Design review of a minibinder against a bacterial metallopeptidase domain-containing protein

A histidine from the zinc-binding motif typical of metallopeptidases marked the site on this target, a bacterial metallopeptidase domain-containing protein. The site also took in several helices, a strand and nearby loops. All structures and outcomes described here came from computational prediction at the interface, and none was measured.

Target sequence: MAPPVDPPAFVNIGGKRIPVVVVDAMPGRLAEYDPEKRKIKILRELLQDKQVFRDTLVHEVIHCALDLAGISFNTSGVLSEKIEEQVVTAVETLAAPAIIRVWRI

Starting binder sequence: SYRYAVEEAVFELKAEFGLSAAEFLALYRRLKSEARRFAAELAESDPGLSEDEREARVRRFIRRFVERVRAAANQ

Predicted starting complex, target first:
Amino acid sequence: MAPPVDPPAFVNIGGKRIPVVVVDAMPGRLAEYDPEKRKIKILRELLQDKQVFRDTLVHEVIHCALDLAGISFNTSGVLSEKIEEQVVTAVETLAAPAIIRVWRI
Amino acid sequence: SYRYAVEEAVFELKAEFGLSAAEFLALYRRLKSEARRFAAELAESDPGLSEDEREARVRRFIRRFVERVRAAANQ
């Protein structure tokens, strides 16, 4: 059995340290970004799967970036909740792999 | 959004069938990938659908996936 992912204690987003908190239970969700406390919660089970952990963490990082930019559903309502989730999903699934590759140049 | 519908569906199956963490996460990866493919194909075939109509169709796809898993388990 592969060793569990060793999660970072926080990630730096827009110059801010955003805590990454591992939780034992979260109803119906693998992870979430909490804009009130500016932290990311991730379900402990995700540590068993590097791919799911990475993709899920990226998803929440993008939510945090939109919050910090002041355009999130929770911040200003510039994005509706549905549109925001579509944007985050598109960036995660279509753009993030390319961004990572470009960044390694 | 259908991302949460995917997560809710696999949590439902995990509880119903007592899935291990590995089984649960493998099922999540499969359903997420299939739902994403279905949504992309829908955008190409029916580009005039509203956001709500598109979401409803993806949610229906996810429910059908759940029913297929249940049907397989009962055989």

The binder had 75 residues in three helices. Helix 1 ran from the target's His59 past its loop at Gly28 to Leu30, helix 2 lay against the target's Glu45 to Val52, and helix 3 reached the target's Lys82. Each round made substitutions in the running best, initially the starting design, and was compared with it.

Round 1. Lys14Leu replaced a helix 1 lysine that formed a salt bridge with the target's Glu45. What it produced was weaker predicted binding. The leucine made no lasting contact, probably because a shorter, uncharged side chain had little to offer a carboxylate. Lys14 stayed.

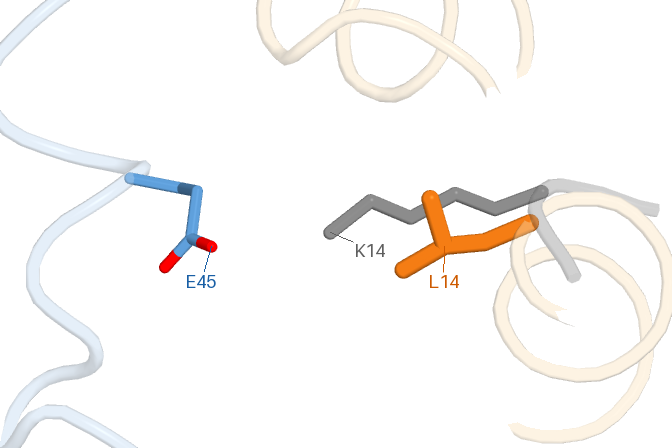
Lys14Leu near the target's Glu45, with the old side chain in gray, the new one in orange and target residues in blue. These views use one predicted model apiece and draw its polar contacts as dashes; a bond that most other predictions lack is treated as absent in the text.

Round 2. Glu8Asp shortened a helix 1 side chain that was paired with the target's Arg29. With it introduced, predicted binding stayed about the same. Aspartate still formed the salt bridge, suggesting that the flexible arginine could accommodate either length. The substitution was not kept.

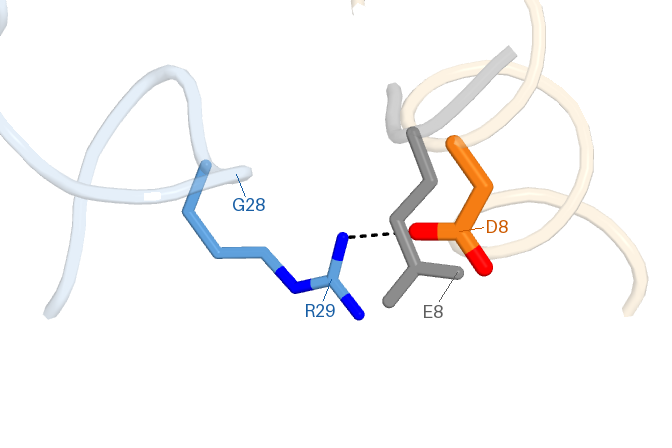
Glu8Asp beside the target's Gly28 and Arg29.

Round 3. Glu51Ser changed a helix 3 residue that rested against the target's Lys82 and hydrogen-bonded to its Gln86. The variant's predicted affinity was level with the running best. Serine preserved the hydrogen bond but gave up the Lys82 packing, which therefore seemed dispensable. The binder's Arg3 also exchanged the target's Glu60 for Glu92 as a salt-bridge partner. Glu51 remained.

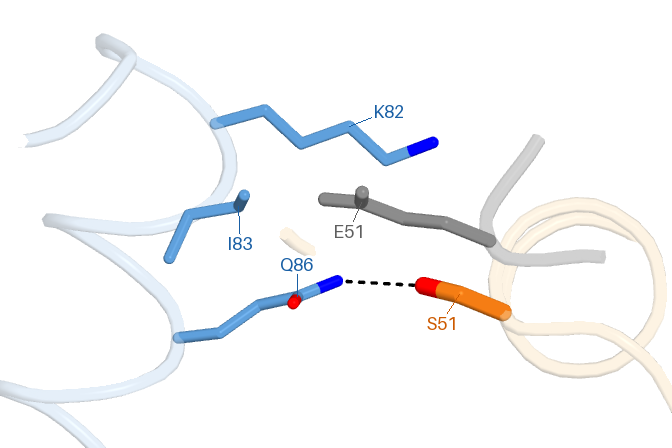
Glu51Ser with the target's Lys82, Ile83 and Gln86.

Round 4. Lys32Ala/Glu51Gln revisited position 51 and also removed a helix 2 lysine that paired with the target's Glu92. Under these substitutions, modelled binding was essentially unaffected. Ala32 had no persistent contact, while Gln51 held the hydrogen bond to the target's Gln86 without packing against Lys82. The binder's Ser1 gained contact with Gln86, and its Arg3 again switched from Glu60 to Glu92, perhaps compensating for the missing lysine. Neither substitution was carried forward.

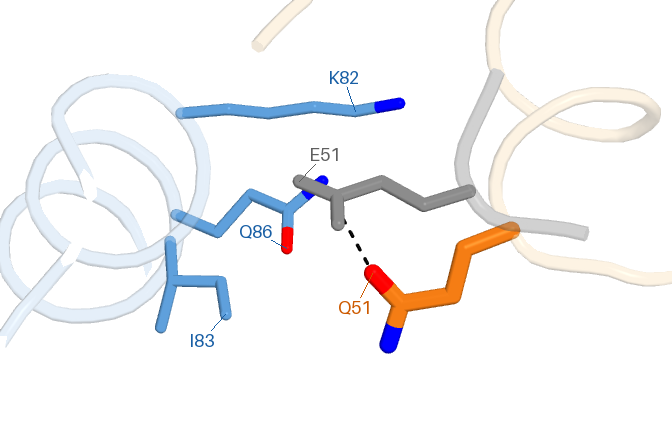
Glu51Gln with the target's Lys82, Ile83 and Gln86.

Round 5. Phe17Tyr/Arg29Lys altered a helix 1 phenylalanine with no regular target contact and a helix 2 arginine that paired with the target's Asp49 and leaned on its Val52. The computed effect on target engagement was an improvement. Tyr17 also stayed off the interface. Lys29 retained the salt bridge and packed against both Asp49 and Val52, while the binder's Leu25 lost its contact with Asp49. Lysine may have fitted this spot more neatly, but neither substitution was tested alone, so the gain belonged to the pair. This variant became the running best.

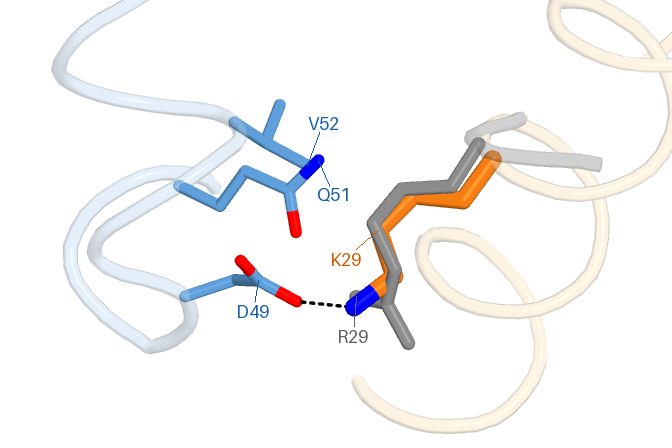
The binder's Arg29Lys substitution near the target's Asp49, Gln51 and Val52.

Round 6. Tyr28Thr replaced a helix 2 ring that lay across the target's Leu30 and Val52. The result was weaker predicted binding. Threonine only grazed Leu30 and was probably too small to cover this hydrophobic patch. The binder's Leu25 picked up contacts with the target's Asp49 and Val52, but the links from binder Arg3 to Glu85, Lys32 to Glu92 and Glu51 to Gln86 disappeared, hinting that the ring helped seat the whole binder. Tyr28 stayed.

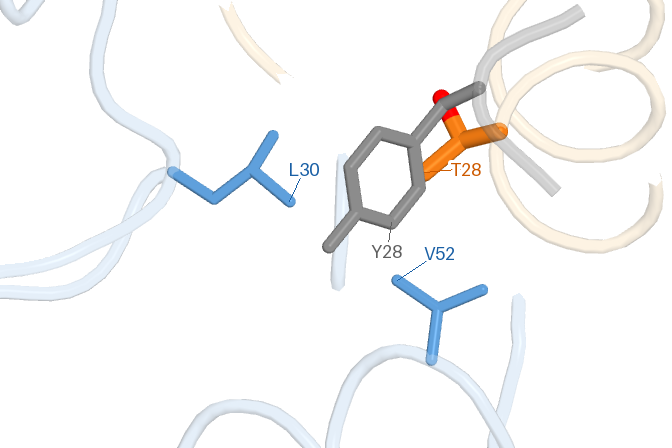
Tyr28Thr beside the target's Leu30 and Val52.

Round 7. Phe11Tyr/Ala22Tyr changed a helix 1 ring packed against the target's Gly28, Arg29, Leu30 and Leu43, along with a helix 2 alanine that brushed its Gln48. With both introduced, predicted binding was about the same. Tyr11 hydrogen-bonded to the target's Met26 backbone and packed on Met26, Pro27, Gly28 and Leu43, leaving Arg29 and Leu30. Tyr22 found no stable partner. Elsewhere, the binder's Glu8 and Lys14 gained packing, its Arg3 traded the target's Glu60 for Glu92, and its Arg36 lost the target's Thr93. Gains and losses may have cancelled, and the pair was set aside.

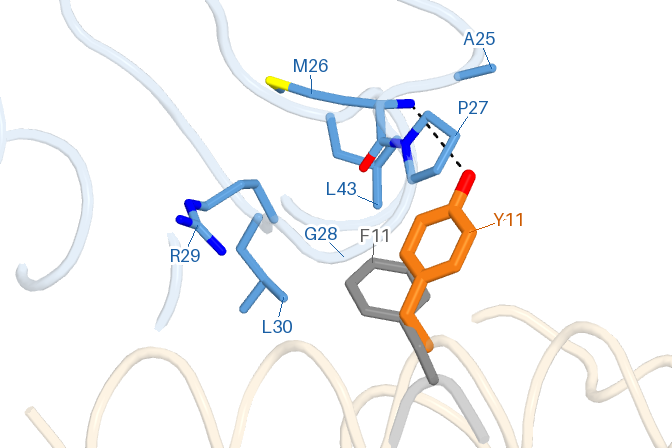
Phe11Tyr with the target's Ala25 to Leu30 stretch and Leu43.

Round 8. Glu8Gln removed the charge from a helix 1 residue that, in the running best at this stage, only skimmed the target's Gly28. Predicted affinity came out at parity. Glutamine made the same faint contact. Taken with the aspartate result, this suggested that position 8 contributed little, even though it could pair with the target's Arg29. Glu8 was retained.

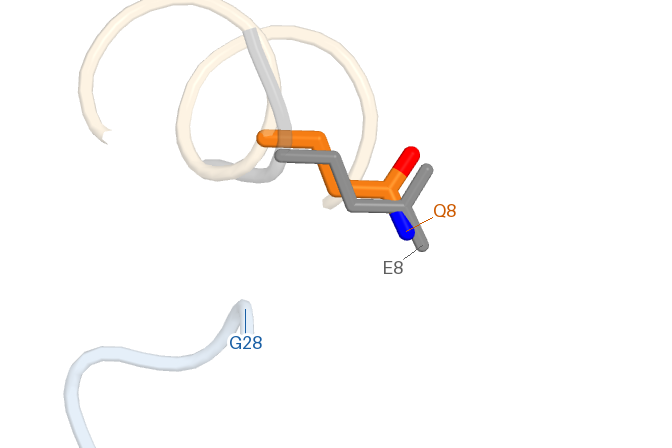
Glu8Gln next to the target's Gly28.

Round 9. Glu55Lys reversed the charge of a helix 3 residue that formed a salt bridge with the target's Lys82. Under this substitution, modelled binding was worse. The new lysine hardly reached Lys82, and the likely cost was the exchange of an attractive pair for neighbouring positive charges. Glu55 stayed.

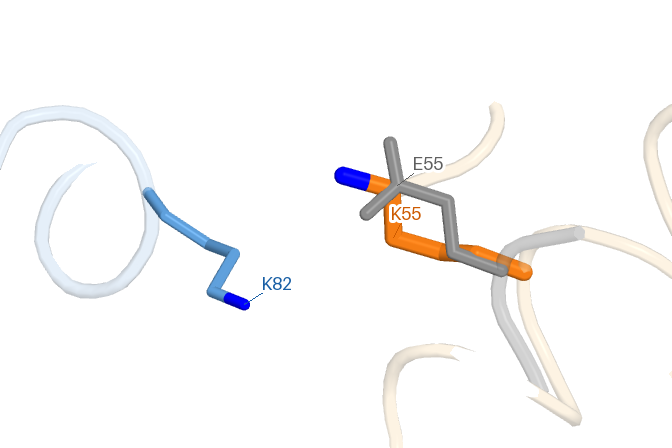
Glu55Lys near the target's Lys82.

Round 10. Lys29Tyr replaced the helix 2 lysine that paired with the target's Asp49 and packed against Asp49 and Val52. Computed engagement was reduced relative to the running best. Tyrosine instead packed against and hydrogen-bonded to the target's Gln51, and the binder's Ala21 lost contact with the target's Glu45. A neutral hydrogen bond apparently could not replace the salt bridge and packing that both arginine and lysine had supplied. Lys29 was kept.

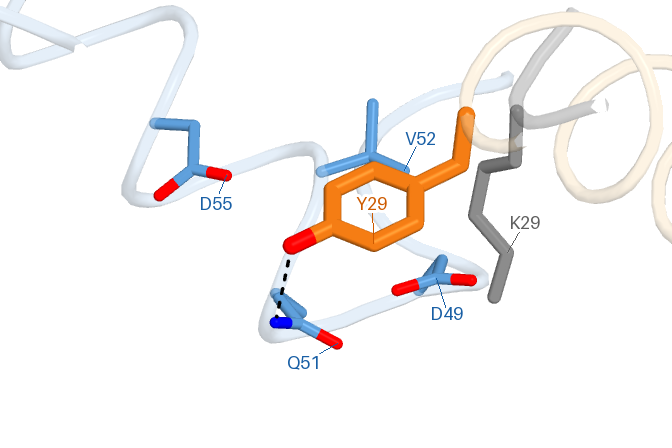
Lys29Tyr among the target's Asp49, Gln51, Val52 and Asp55.

Round 11. Glu7Gln neutralized a helix 1 residue that packed against the target's Leu30 and hydrogen-bonded to its backbone. What it produced was tighter predicted binding. Glutamine made the same contacts, while the binder's Ser1 lost the target's Glu85 and its Arg3 lost the salt bridge to Glu60, so the contacts did not explain the gain. Possibly an amide was cheaper than a carboxylate to shield from water beside a leucine. The variant became the running best.

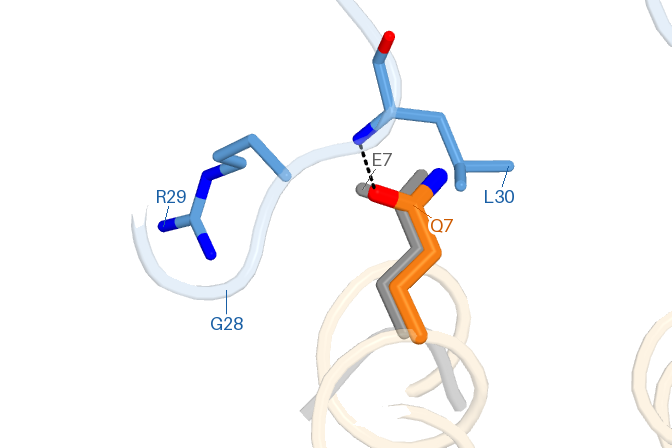
Glu7Gln against the target's Gly28, Arg29 and Leu30.

Round 12. Leu25Arg put a long, charged side chain in place of a helix 2 leucine that was then packed against the target's Gln48. With it introduced, predicted binding weakened sharply. The variant could not be placed on the target with confidence, so no new contacts could be assigned. The leucine had also touched the target's Leu46 in the starting design, and arginine may have been too long or too polar for that space. Leu25 stayed.

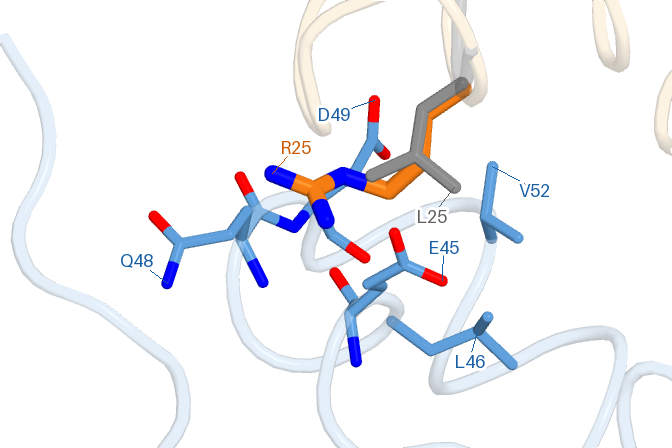
Leu25Arg, with the variant laid onto the earlier design's pose, near the target's Glu45, Leu46, Gln48, Asp49 and Val52.

Round 13. Asp46Gln changed a binder loop residue that had no sustained contact with the target. The variant's predicted affinity matched that of the running best. Glutamine likewise stayed clear of the target, which probably explained the indifference. It was not adopted.

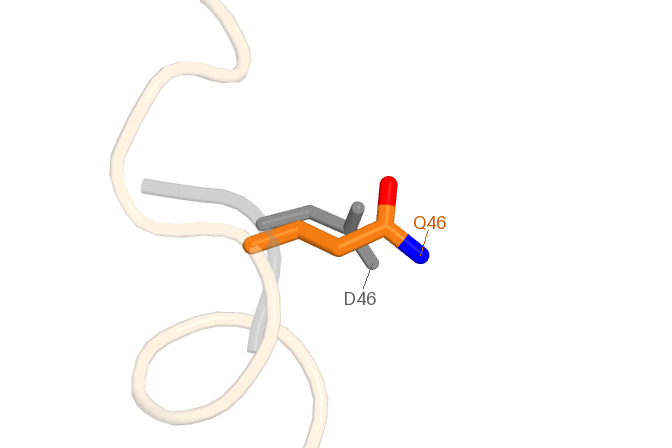
Asp46Gln, with no target residue close enough to be drawn.

Round 14. Phe11His put a smaller, polar ring at the helix 1 position that packed against the target's Gly28, Arg29, Leu30 and Leu43. Under this substitution, modelled binding was better. Histidine gave up Leu30 and Leu43 but kept Gly28 and Arg29, and it hydrogen-bonded to the backbone of the target's Met26 and Arg29. New packing also appeared from binder Gln7 to target Arg29, Glu8 to Gly28, and Lys14 to Glu45. Tyrosine, tested alongside another substitution, had reached the Met26 backbone without a net gain, so the advantage may have lain in a compact ring that also bonded to the Arg29 backbone. This became the running best.

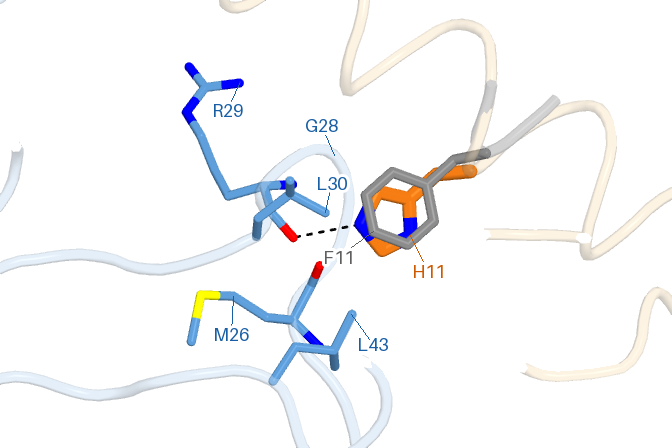
Phe11His with the target's Met26, Gly28, Arg29, Leu30 and Leu43.

Round 15. Val58Thr added a hydroxyl at a helix 3 position that did not engage the target. Computed engagement was comparable to the running best. Threonine, similar in shape to valine, made no lasting target contact either. Val58 remained.

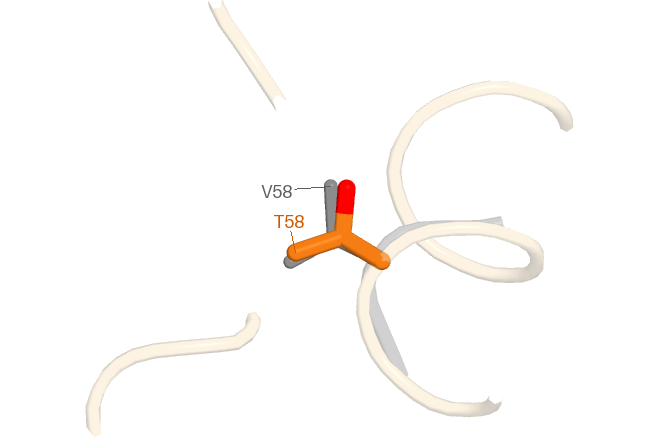
Val58Thr, with no target residue near enough to be shown.

Round 16. Ala22Pro replaced a helix 2 alanine that by then had no consistent target contact. Predicted binding was essentially unaltered. Proline also stayed off the target and was perhaps tolerated because it fell near the start of the helix, where it disrupts little backbone hydrogen bonding. It was not kept.

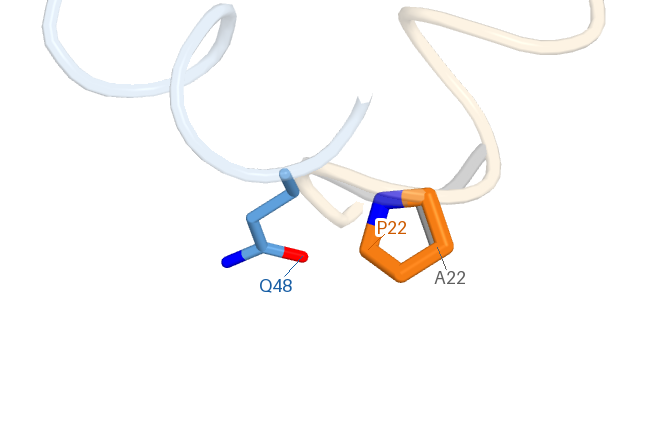
Ala22Pro near the target's Gln48.

The best design overall was the round 14 variant, carrying Glu7Gln/Phe11His/Phe17Tyr/Arg29Lys. Its predicted binding was far better than that of the starting design, and its interface was modelled with confidence.

Final binder sequence: SYRYAVQEAVHELKAEYGLSAAEFLALYKRLKSEARRFAAELAESDPGLSEDEREARVRRFIRRFVERVRAAANQ

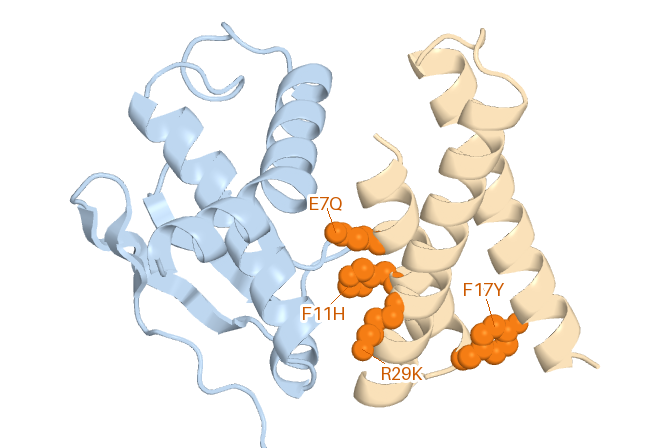
The final complex, with the target in pale blue, the binder in pale orange and the side chains that differ from the start as orange spheres.

Along the target's Met26 to Leu30 loop, the predictions favored neutral polar side chains that could pack and bond to the backbone: glutamine at binder position 7 and histidine at 11. Over the target's Leu30, Leu43, Leu46 and Val52, they favored hydrophobic cover from the binder's Phe24, Leu25 and Tyr28. Around these they favored complementary charges, with binder Lys14 facing the target's Glu45, Lys29 facing Asp49, and acidic helix 3 residues near Lys82, where Asp52 held the salt bridge in the final model. The binder's Arg3 and Tyr4 engaged the target's His59 and Glu85 between them, but like Phe24 and Asp52 they were never varied, so their importance remained untested.

Binder positions 8, 22, 46, 51 and 58 tolerated the substitutions tried, as did 32 within a pair. The predictions argued against removing the positive charge at 14 or 29, shrinking the ring at 28, putting a positive charge at 55 and, most strongly, placing arginine at 25.